# A nanobody against a MerR family regulator

The target was a MerR family transcriptional regulator from Burkholderiales.

Target sequence: MRIGELARRTGVSERMLRYYENEGLLNPRRTDSGYREYGSDEVDAAQRIRTLSAAGLKISSIRLLLPCVLGEKPVFHPCVEARALLRGEVEKLDVRLRELSETREVVARLLNAVDTNETLAL

Starting nanobody, numbered sequentially: QVQLVESGGGLVQAGGSLRLSCAASGSDFRISFLGWYRQAPGKQREVVATSFLNGDTYYADSVKGRFTISRDNDKNTVDLQMNNLKPEDTADYYCRAFVYDKKNGYAEYWGQGTQVTVSS

Backbone model:
Amino acid sequence: MRIGELARRTGVSERMLRYYENEGLLNPRRTDSGYREYGSDEVDAAQRIRTLSAAGLKISSIRLLLPCVLGEKPVFHPCVEARALLRGEVEKLDVRLRELSETREVVARLLNAVDTNETLAL
Amino acid sequence: QVQLVESGGGLVQAGGSLRLSCAASGSDFRISFLGWYRQAPGKQREVVATSFLNGDTYYADSVKGRFTISRDNDKNTVDLQMNNLKPEDTADYYCRAFVYDKKNGYAEYWGQGTQVTVSS
Repeated sequence: MRIGELARRTGVSERMLRYYENEGLLNPRRTDSGYREYGSDEVDAAQRIRTLSAAGLKISSIRLLLPCVLGEKPVFHPCVEARALLRGEVEKLDVRLRELSETREVVARLLNAVDTNETLAL
Repeated sequence: QVQLVESGGGLVQAGGSLRLSCAASGSDFRISFLGWYRQAPGKQREVVATSFLNGDTYYADSVKGRFTISRDNDKNTVDLQMNNLKPEDTADYYCRAFVYDKKNGYAEYWGQGTQVTVSS
């Protein structure tokens, strides 16, 4: 497929897809005519990159993680460090989840107070 | 190409402190992390501390709370402050850079190492 179809399938803009290629995260094959050709592997990679980016990971972190996630590791690839980075990201997400849960609890208490015509306790 | 030069090793008594430094120089590469490894006699090389480009750090359980890694991106240096040193910290300490080169893929670079000896 061409870059326009890849963008539609992944929800990643063509500009971002070219940026990922420039950063070495996408390595599309070339046709005999020299056009870029994207396959199912590039769809999967672009979707994973988008998911990790949406989770707040920087490109440098995503670059480290991809070989471990995709199973295409060089012999010397530092998956210990990659695992440590992922563990840190999970811990950051756990903090955000707790903060969201606390916020939800406050709003739920306010809703209950309004429903029962009680004094709001903030 | 990246070159790594360590300094700061030496002999210290148990409970003492040392500061290791690693200077990275060379051509521009997309460095994913800079960190410290160590190898004690007869043991495999192990990770000690890692400074990731996003500002996160990693420490091996054996050094948590005692060692602190810090990075100066302007000088391309990474330092390891080692406090409350123990005889089991005795090893050769190596700086490592893990980089991405678009043409050649992933590559690693190691320093020459600096010896740390902690006497009881």

All structures and outcomes here came from model predictions, not from experiments.

## The CDR2 face and the base of CDR3

The first design combined N54T, Y58W and E108S. In CDR2, N54 had grazed the target near S61 and E89, and Y58 had rested on target A84; E108 in CDR3 had met target F76. Predicted binding deteriorated versus the starting nanobody, which remained the current lead. No reliable pose emerged to explain why.

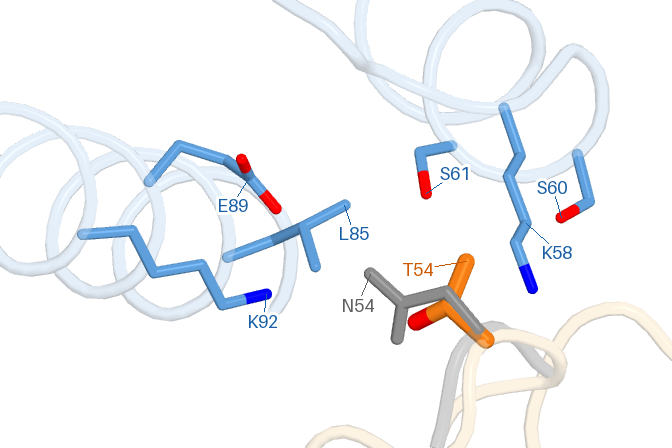
N54T overlaid on the earlier pose near target S61, L85 and E89, with the old side chain gray, the new one orange and target residues blue. Only one of the repeated predictions is pictured each time, with dashes for its possible hydrogen bonds; some don't hold up in repeat predictions, and the text doesn't count them.

Design 2 examined T50K, F52I and R96E. T50 had touched target E81, R96 had formed a salt bridge with it, and F52 had covered target L64, E81 and L85. Modelled binding was diminished, and the placement was uncertain. Reversing the charge at 96 plausibly turned attraction to E81 into repulsion.

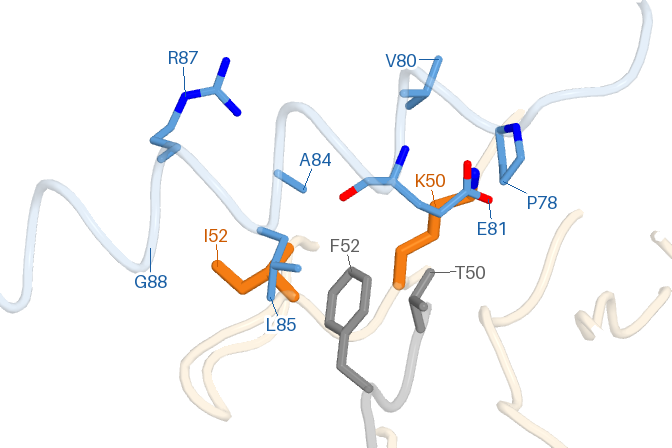
F52I and T50K overlaid on the earlier pose near target E81, A84 and L85.

Design 3 made R96Y, Y106D and E108L in CDR3. All three original residues had contacted target F76, and Y106 had also hydrogen-bonded to the backbone of target R63. The computed verdict was reduced binding. There was no dependable pose, but tyrosine could not have kept the salt bridge from R96 to target E81.

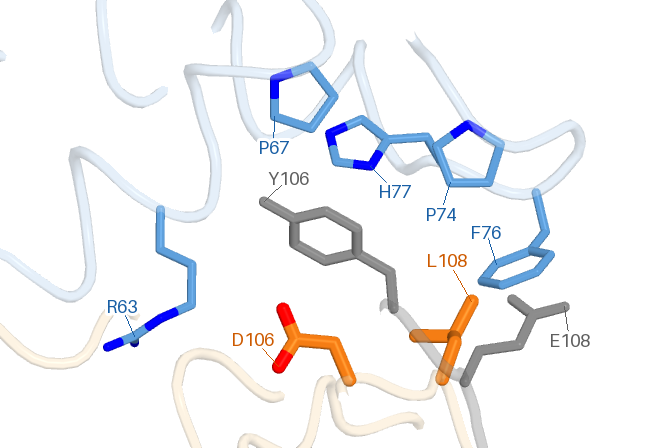
Y106D and E108L overlaid on the earlier pose near target R63, F76 and H77.

## CDR3 beside target R63

Design 4 paired N54S, at the lightly engaged CDR2 position, with Y100W. Y100 had lain against target G24 and R63, hydrogen-bonding to the G24 backbone. Predicted binding fell below that of the current lead. The complex was too uncertain to show which swap mattered.

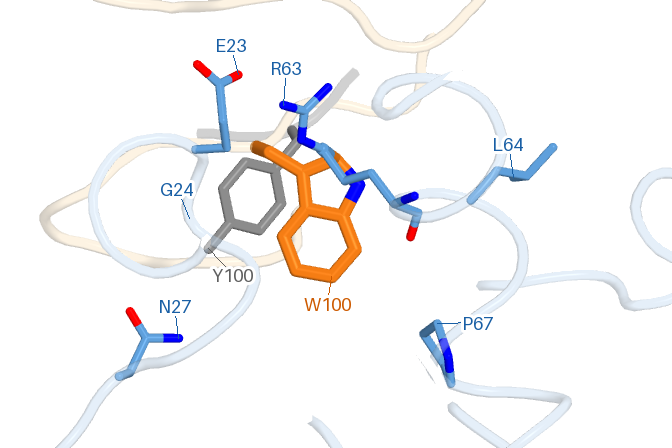
Y100W near target E23, G24 and R63.

Design 5 combined Y100W with L53D and Y106D. L53 had leaned on target S60, while Y106 had spread across target R63, P67, P74, F76 and H77. Modelled binding was greatly enhanced, and this became the current lead. D53 hydrogen-bonded to S60, W100 lay against target E23, G24 and R63, and D106 kept only glancing contact. A polar partner probably suited the serine hydroxyl, although no swap was isolated. Y100W and Y106D had both appeared in losing designs, so their setting evidently mattered.

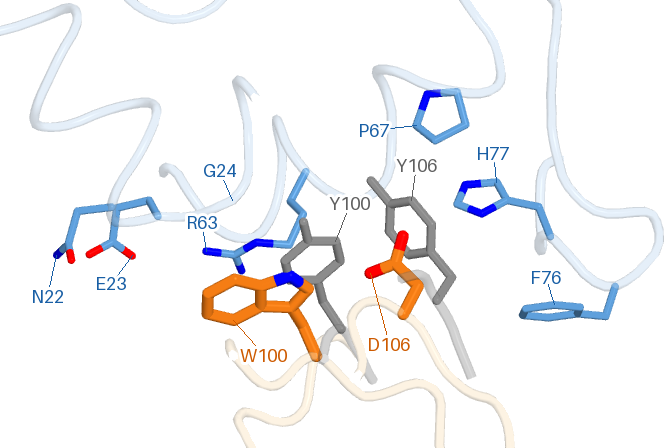
Y100W and Y106D near target E23, G24, R63 and F76.

## The helix from target E81 to K92

Design 6 introduced T50I and D56I. T50 had touched target E81; D56 had formed a salt bridge with target K92 but sat near the like charge of target E89. The predicted verdict was improved binding, and both swaps were carried forward. I50 stayed against E81, while I56 settled on target L85, G88, E89 and K92. Nonpolar packing and relief from repulsion may have outweighed the lost salt bridge.

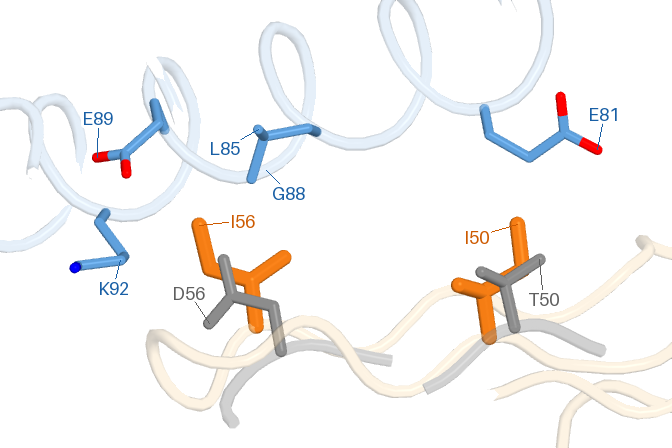
D56I and T50I near target E81, L85, G88, E89 and K92.

Design 7 made S32A, I50V and F52I. S32 in CDR1 had skimmed target S60, I50 had met target E81, and F52 now spanned target L64, E81, A84 and L85. Computed binding deteriorated sharply versus the current lead. No convincing pose remained; perhaps the smaller side chains left this surface poorly covered.

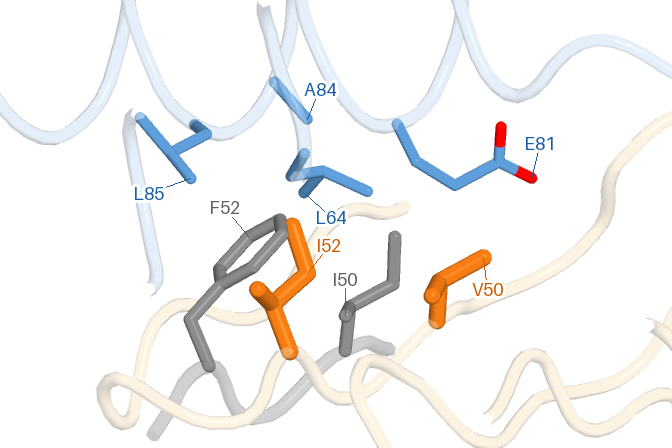
F52I and I50V near target L64, E81, A84 and L85.

## The patch around target L64 and P78

Design 8 examined F33W, F52V and D106I. F33 in CDR1 had rested on target L64, P78 and E81, sharing this patch with F52, while D106 had brushed target R63 and H77. Predicted binding was greatly diminished, with no settled placement. Enlarging one ring while removing the other may have spoiled their joint fit.

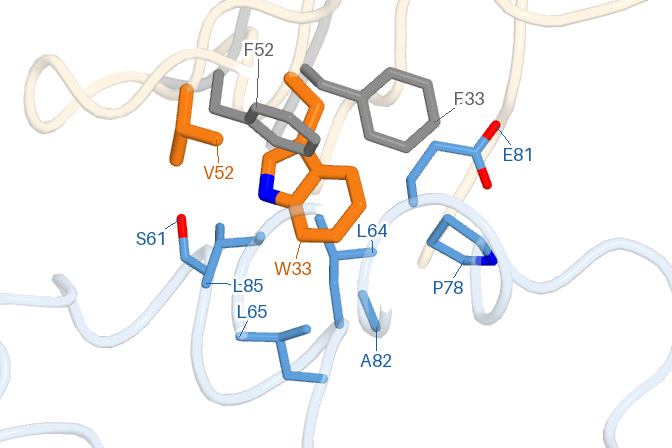
F33W and F52V near target L64, P78, E81 and L85.

Design 9 brought together S32T, N54S and F98W. S32 had scarcely reached target S60, N54 had by now gained a hydrogen bond to target E89, and F98 in CDR3 had touched target L64, H77 and P78. The modelled verdict was improved binding, making this the current lead. T32 reached L64, S54 lost the hydrogen bond, and W98 rested on P78. Threonine's extra methyl and tryptophan's broader ring may have fitted these nonpolar residues better, though the contacts did not clearly explain the gain.

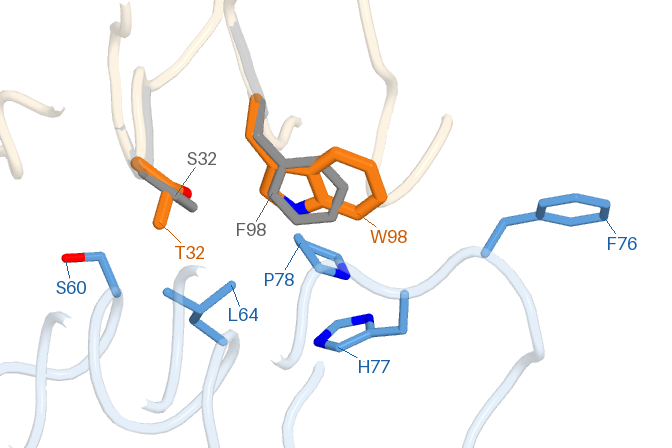
F98W and S32T near target L64, H77 and P78.

Design 10 carried F33L and S54L. F33 had covered target L64, P78 and E81, and S54 had sat loosely beside target S61 and E89. Predicted binding dropped far below that of the current lead. No trustworthy pose was found. Leucine may have been a poor substitute for the flat ring at 33, or too bulky at 54.

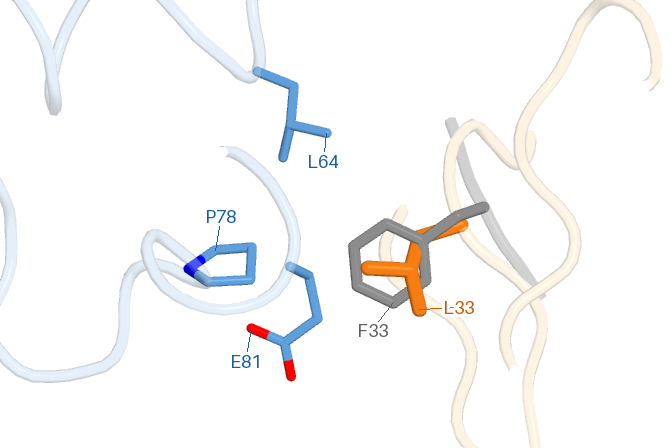
F33L near target L64, P78 and E81.

## The rim around target N22 and E23

Design 11 examined R30V, D53A and W100N. R30 in CDR1 had formed a salt bridge with target E23 while lying near positive target R63. D53 had hydrogen-bonded to target S60, and W100 had covered E23 and R63. Computed binding was diminished. V30 made no lasting contact, A53 lost the hydrogen bond, and N100 touched only R63. The binder's K102 left target N22 to pair with E23, apparently without making up these losses.

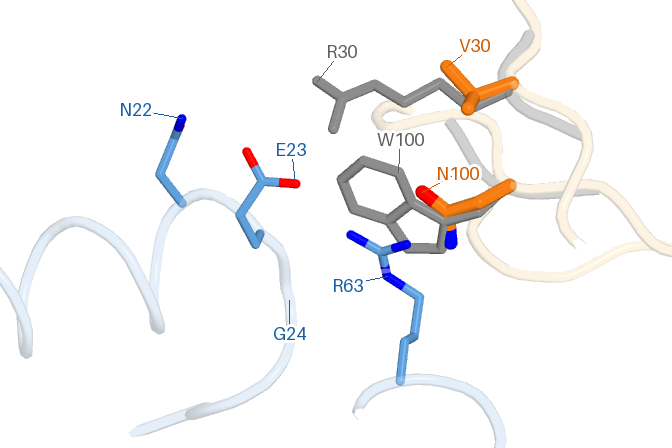
W100N and R30V near target E23 and R63.

Design 12 made T32S, F52E and W100H. T32 and F52 had both touched target L64, and W100 had lain on target E23 and R63. The predicted verdict was greatly reduced binding. The pose was unresolved, but a carboxylate at 52 would probably have faced both nonpolar surface and the like charge of target E81.

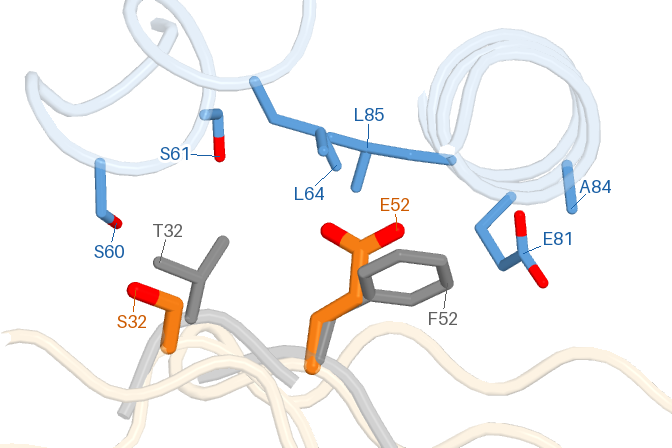
F52E and T32S overlaid on the earlier pose near target L64, E81 and L85.

Design 13 combined I56V, W100L and K102T. I56 had stretched from target L85 to K92, W100 had met target E23 and R63, and K102 had hydrogen-bonded to target N22. Modelled binding deteriorated versus the current lead. V56 no longer reached K92, L100 shifted from E23 toward target S60, and T102 touched E23 instead of N22. The shorter reach likely cost more than was recovered by a new salt bridge from binder D106 to R63.

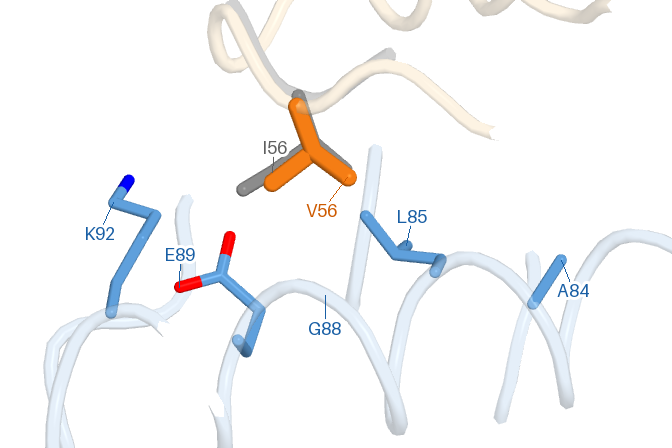
I56V near target L85, G88, E89 and K92.

Design 14 examined D53Y, R96H and K102T. The original residues had made polar links to target S60, E81 and N22, respectively. Predicted binding was greatly diminished, and no credible pose emerged. Histidine, shorter than arginine and mostly neutral, was unlikely to preserve the salt bridge to E81.

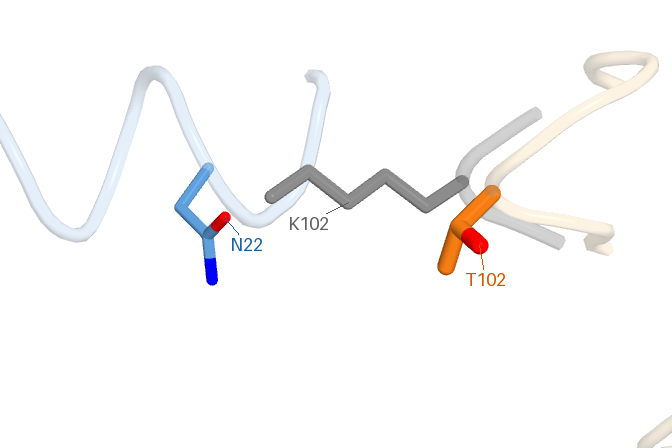
K102T overlaid on the earlier pose near target N22.

## CDR1 and CDR2 over target E81

Design 15 introduced T32P, F33I and I50Y. T32 had touched target L64, F33 had covered target L64, P78 and E81, and I50 had met E81. The computed verdict was greatly reduced binding. Y50 added contact with target A84, but P32 disengaged, I33 lost P78, and binder R30 lost its salt bridge to target E23. Proline may have distorted CDR1.

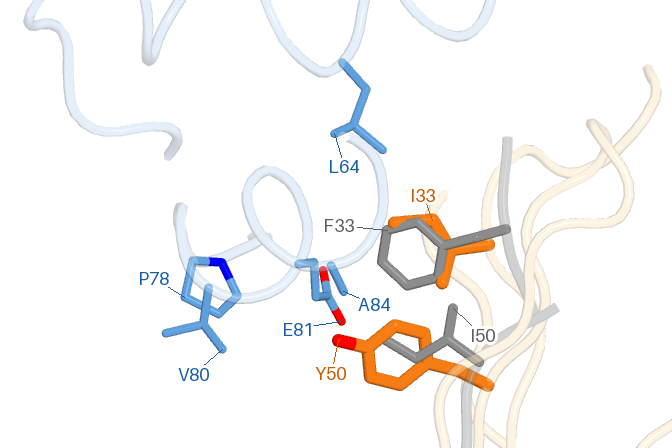
F33I and I50Y near target L64, P78, E81 and A84.

Design 16 combined F33I, at the same patch, with D53N and Y58L. D53 had hydrogen-bonded to target S60, and Y58 had rested on target A84. Predicted binding deteriorated steeply versus the current lead. All three new residues kept the same partners, though binder F52 lost A84, so contacts explained little. Aromatic shape or the charge at 53 may have mattered.

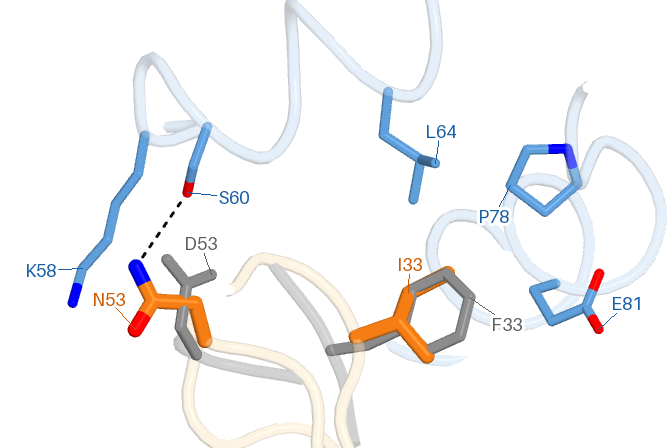
F33I and D53N near target S60, L64, P78 and E81.

Design 17 examined F33R and F52L, replacing both rings that had covered target L64 and E81. Modelled binding was greatly diminished, with no reliable placement. Arginine might have paired with E81, but burying its charge beside L64 was probably costly.

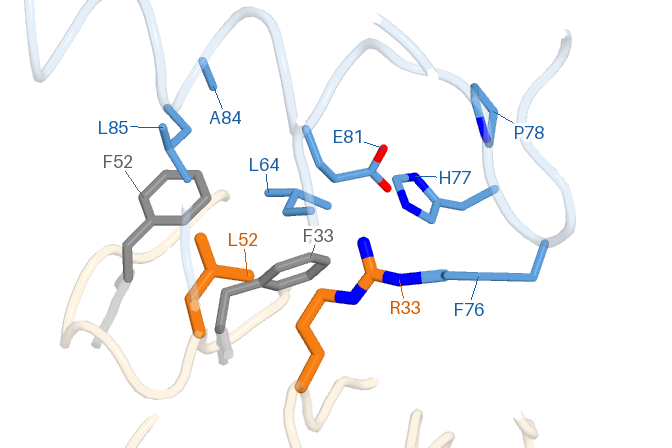
F52L and F33R near target L64, P78, E81 and L85.

## What the target favored

Design 9 was the best overall, with a confidently modelled interface and far better predicted binding than the start. It carried S32T, T50I, L53D, N54S, D56I, F98W, Y100W and Y106D.

Final nanobody: QVQLVESGGGLVQAGGSLRLSCAASGSDFRITFLGWYRQAPGKQREVVAISFDSGITYYADSVKGRFTISRDNDKNTVDLQMNNLKPEDTADYYCRAWVWDKKNGDAEYWGQGTQVTVSS

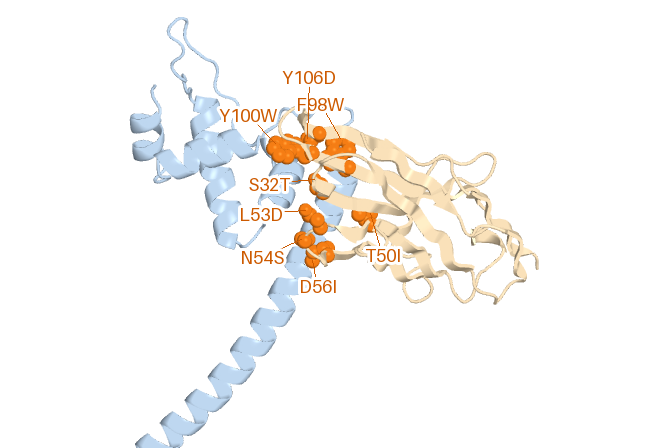
The final complex, with the target pale blue, the binder pale orange and side chains that differ from the start as orange spheres.

Swaps always came in groups, so preferences at single positions remained inferences. The predictions favored binder F33 and F52 over the target's L64, P78 and L85, with R96 pairing with target E81 and framework Y37 hydrogen-bonding to it. Every design that replaced F33, F52 or R96 lost ground.

Around that core, they favored nonpolar contact from isoleucines at 50 and 56 and tyrosine at 58 along the target's E81 to K92 helix, threonine at 32 on target L64, and tryptophans at 98 and 100 on target P78 and R63. At the rim, the favored polar partners were binder D53 for target S60, R30 for target E23 and K102 for target N22.

The predictions argued against putting charge on the nonpolar patch, placing acids beside target E81 or E89, and trimming the side chains that reached along the helix and rim.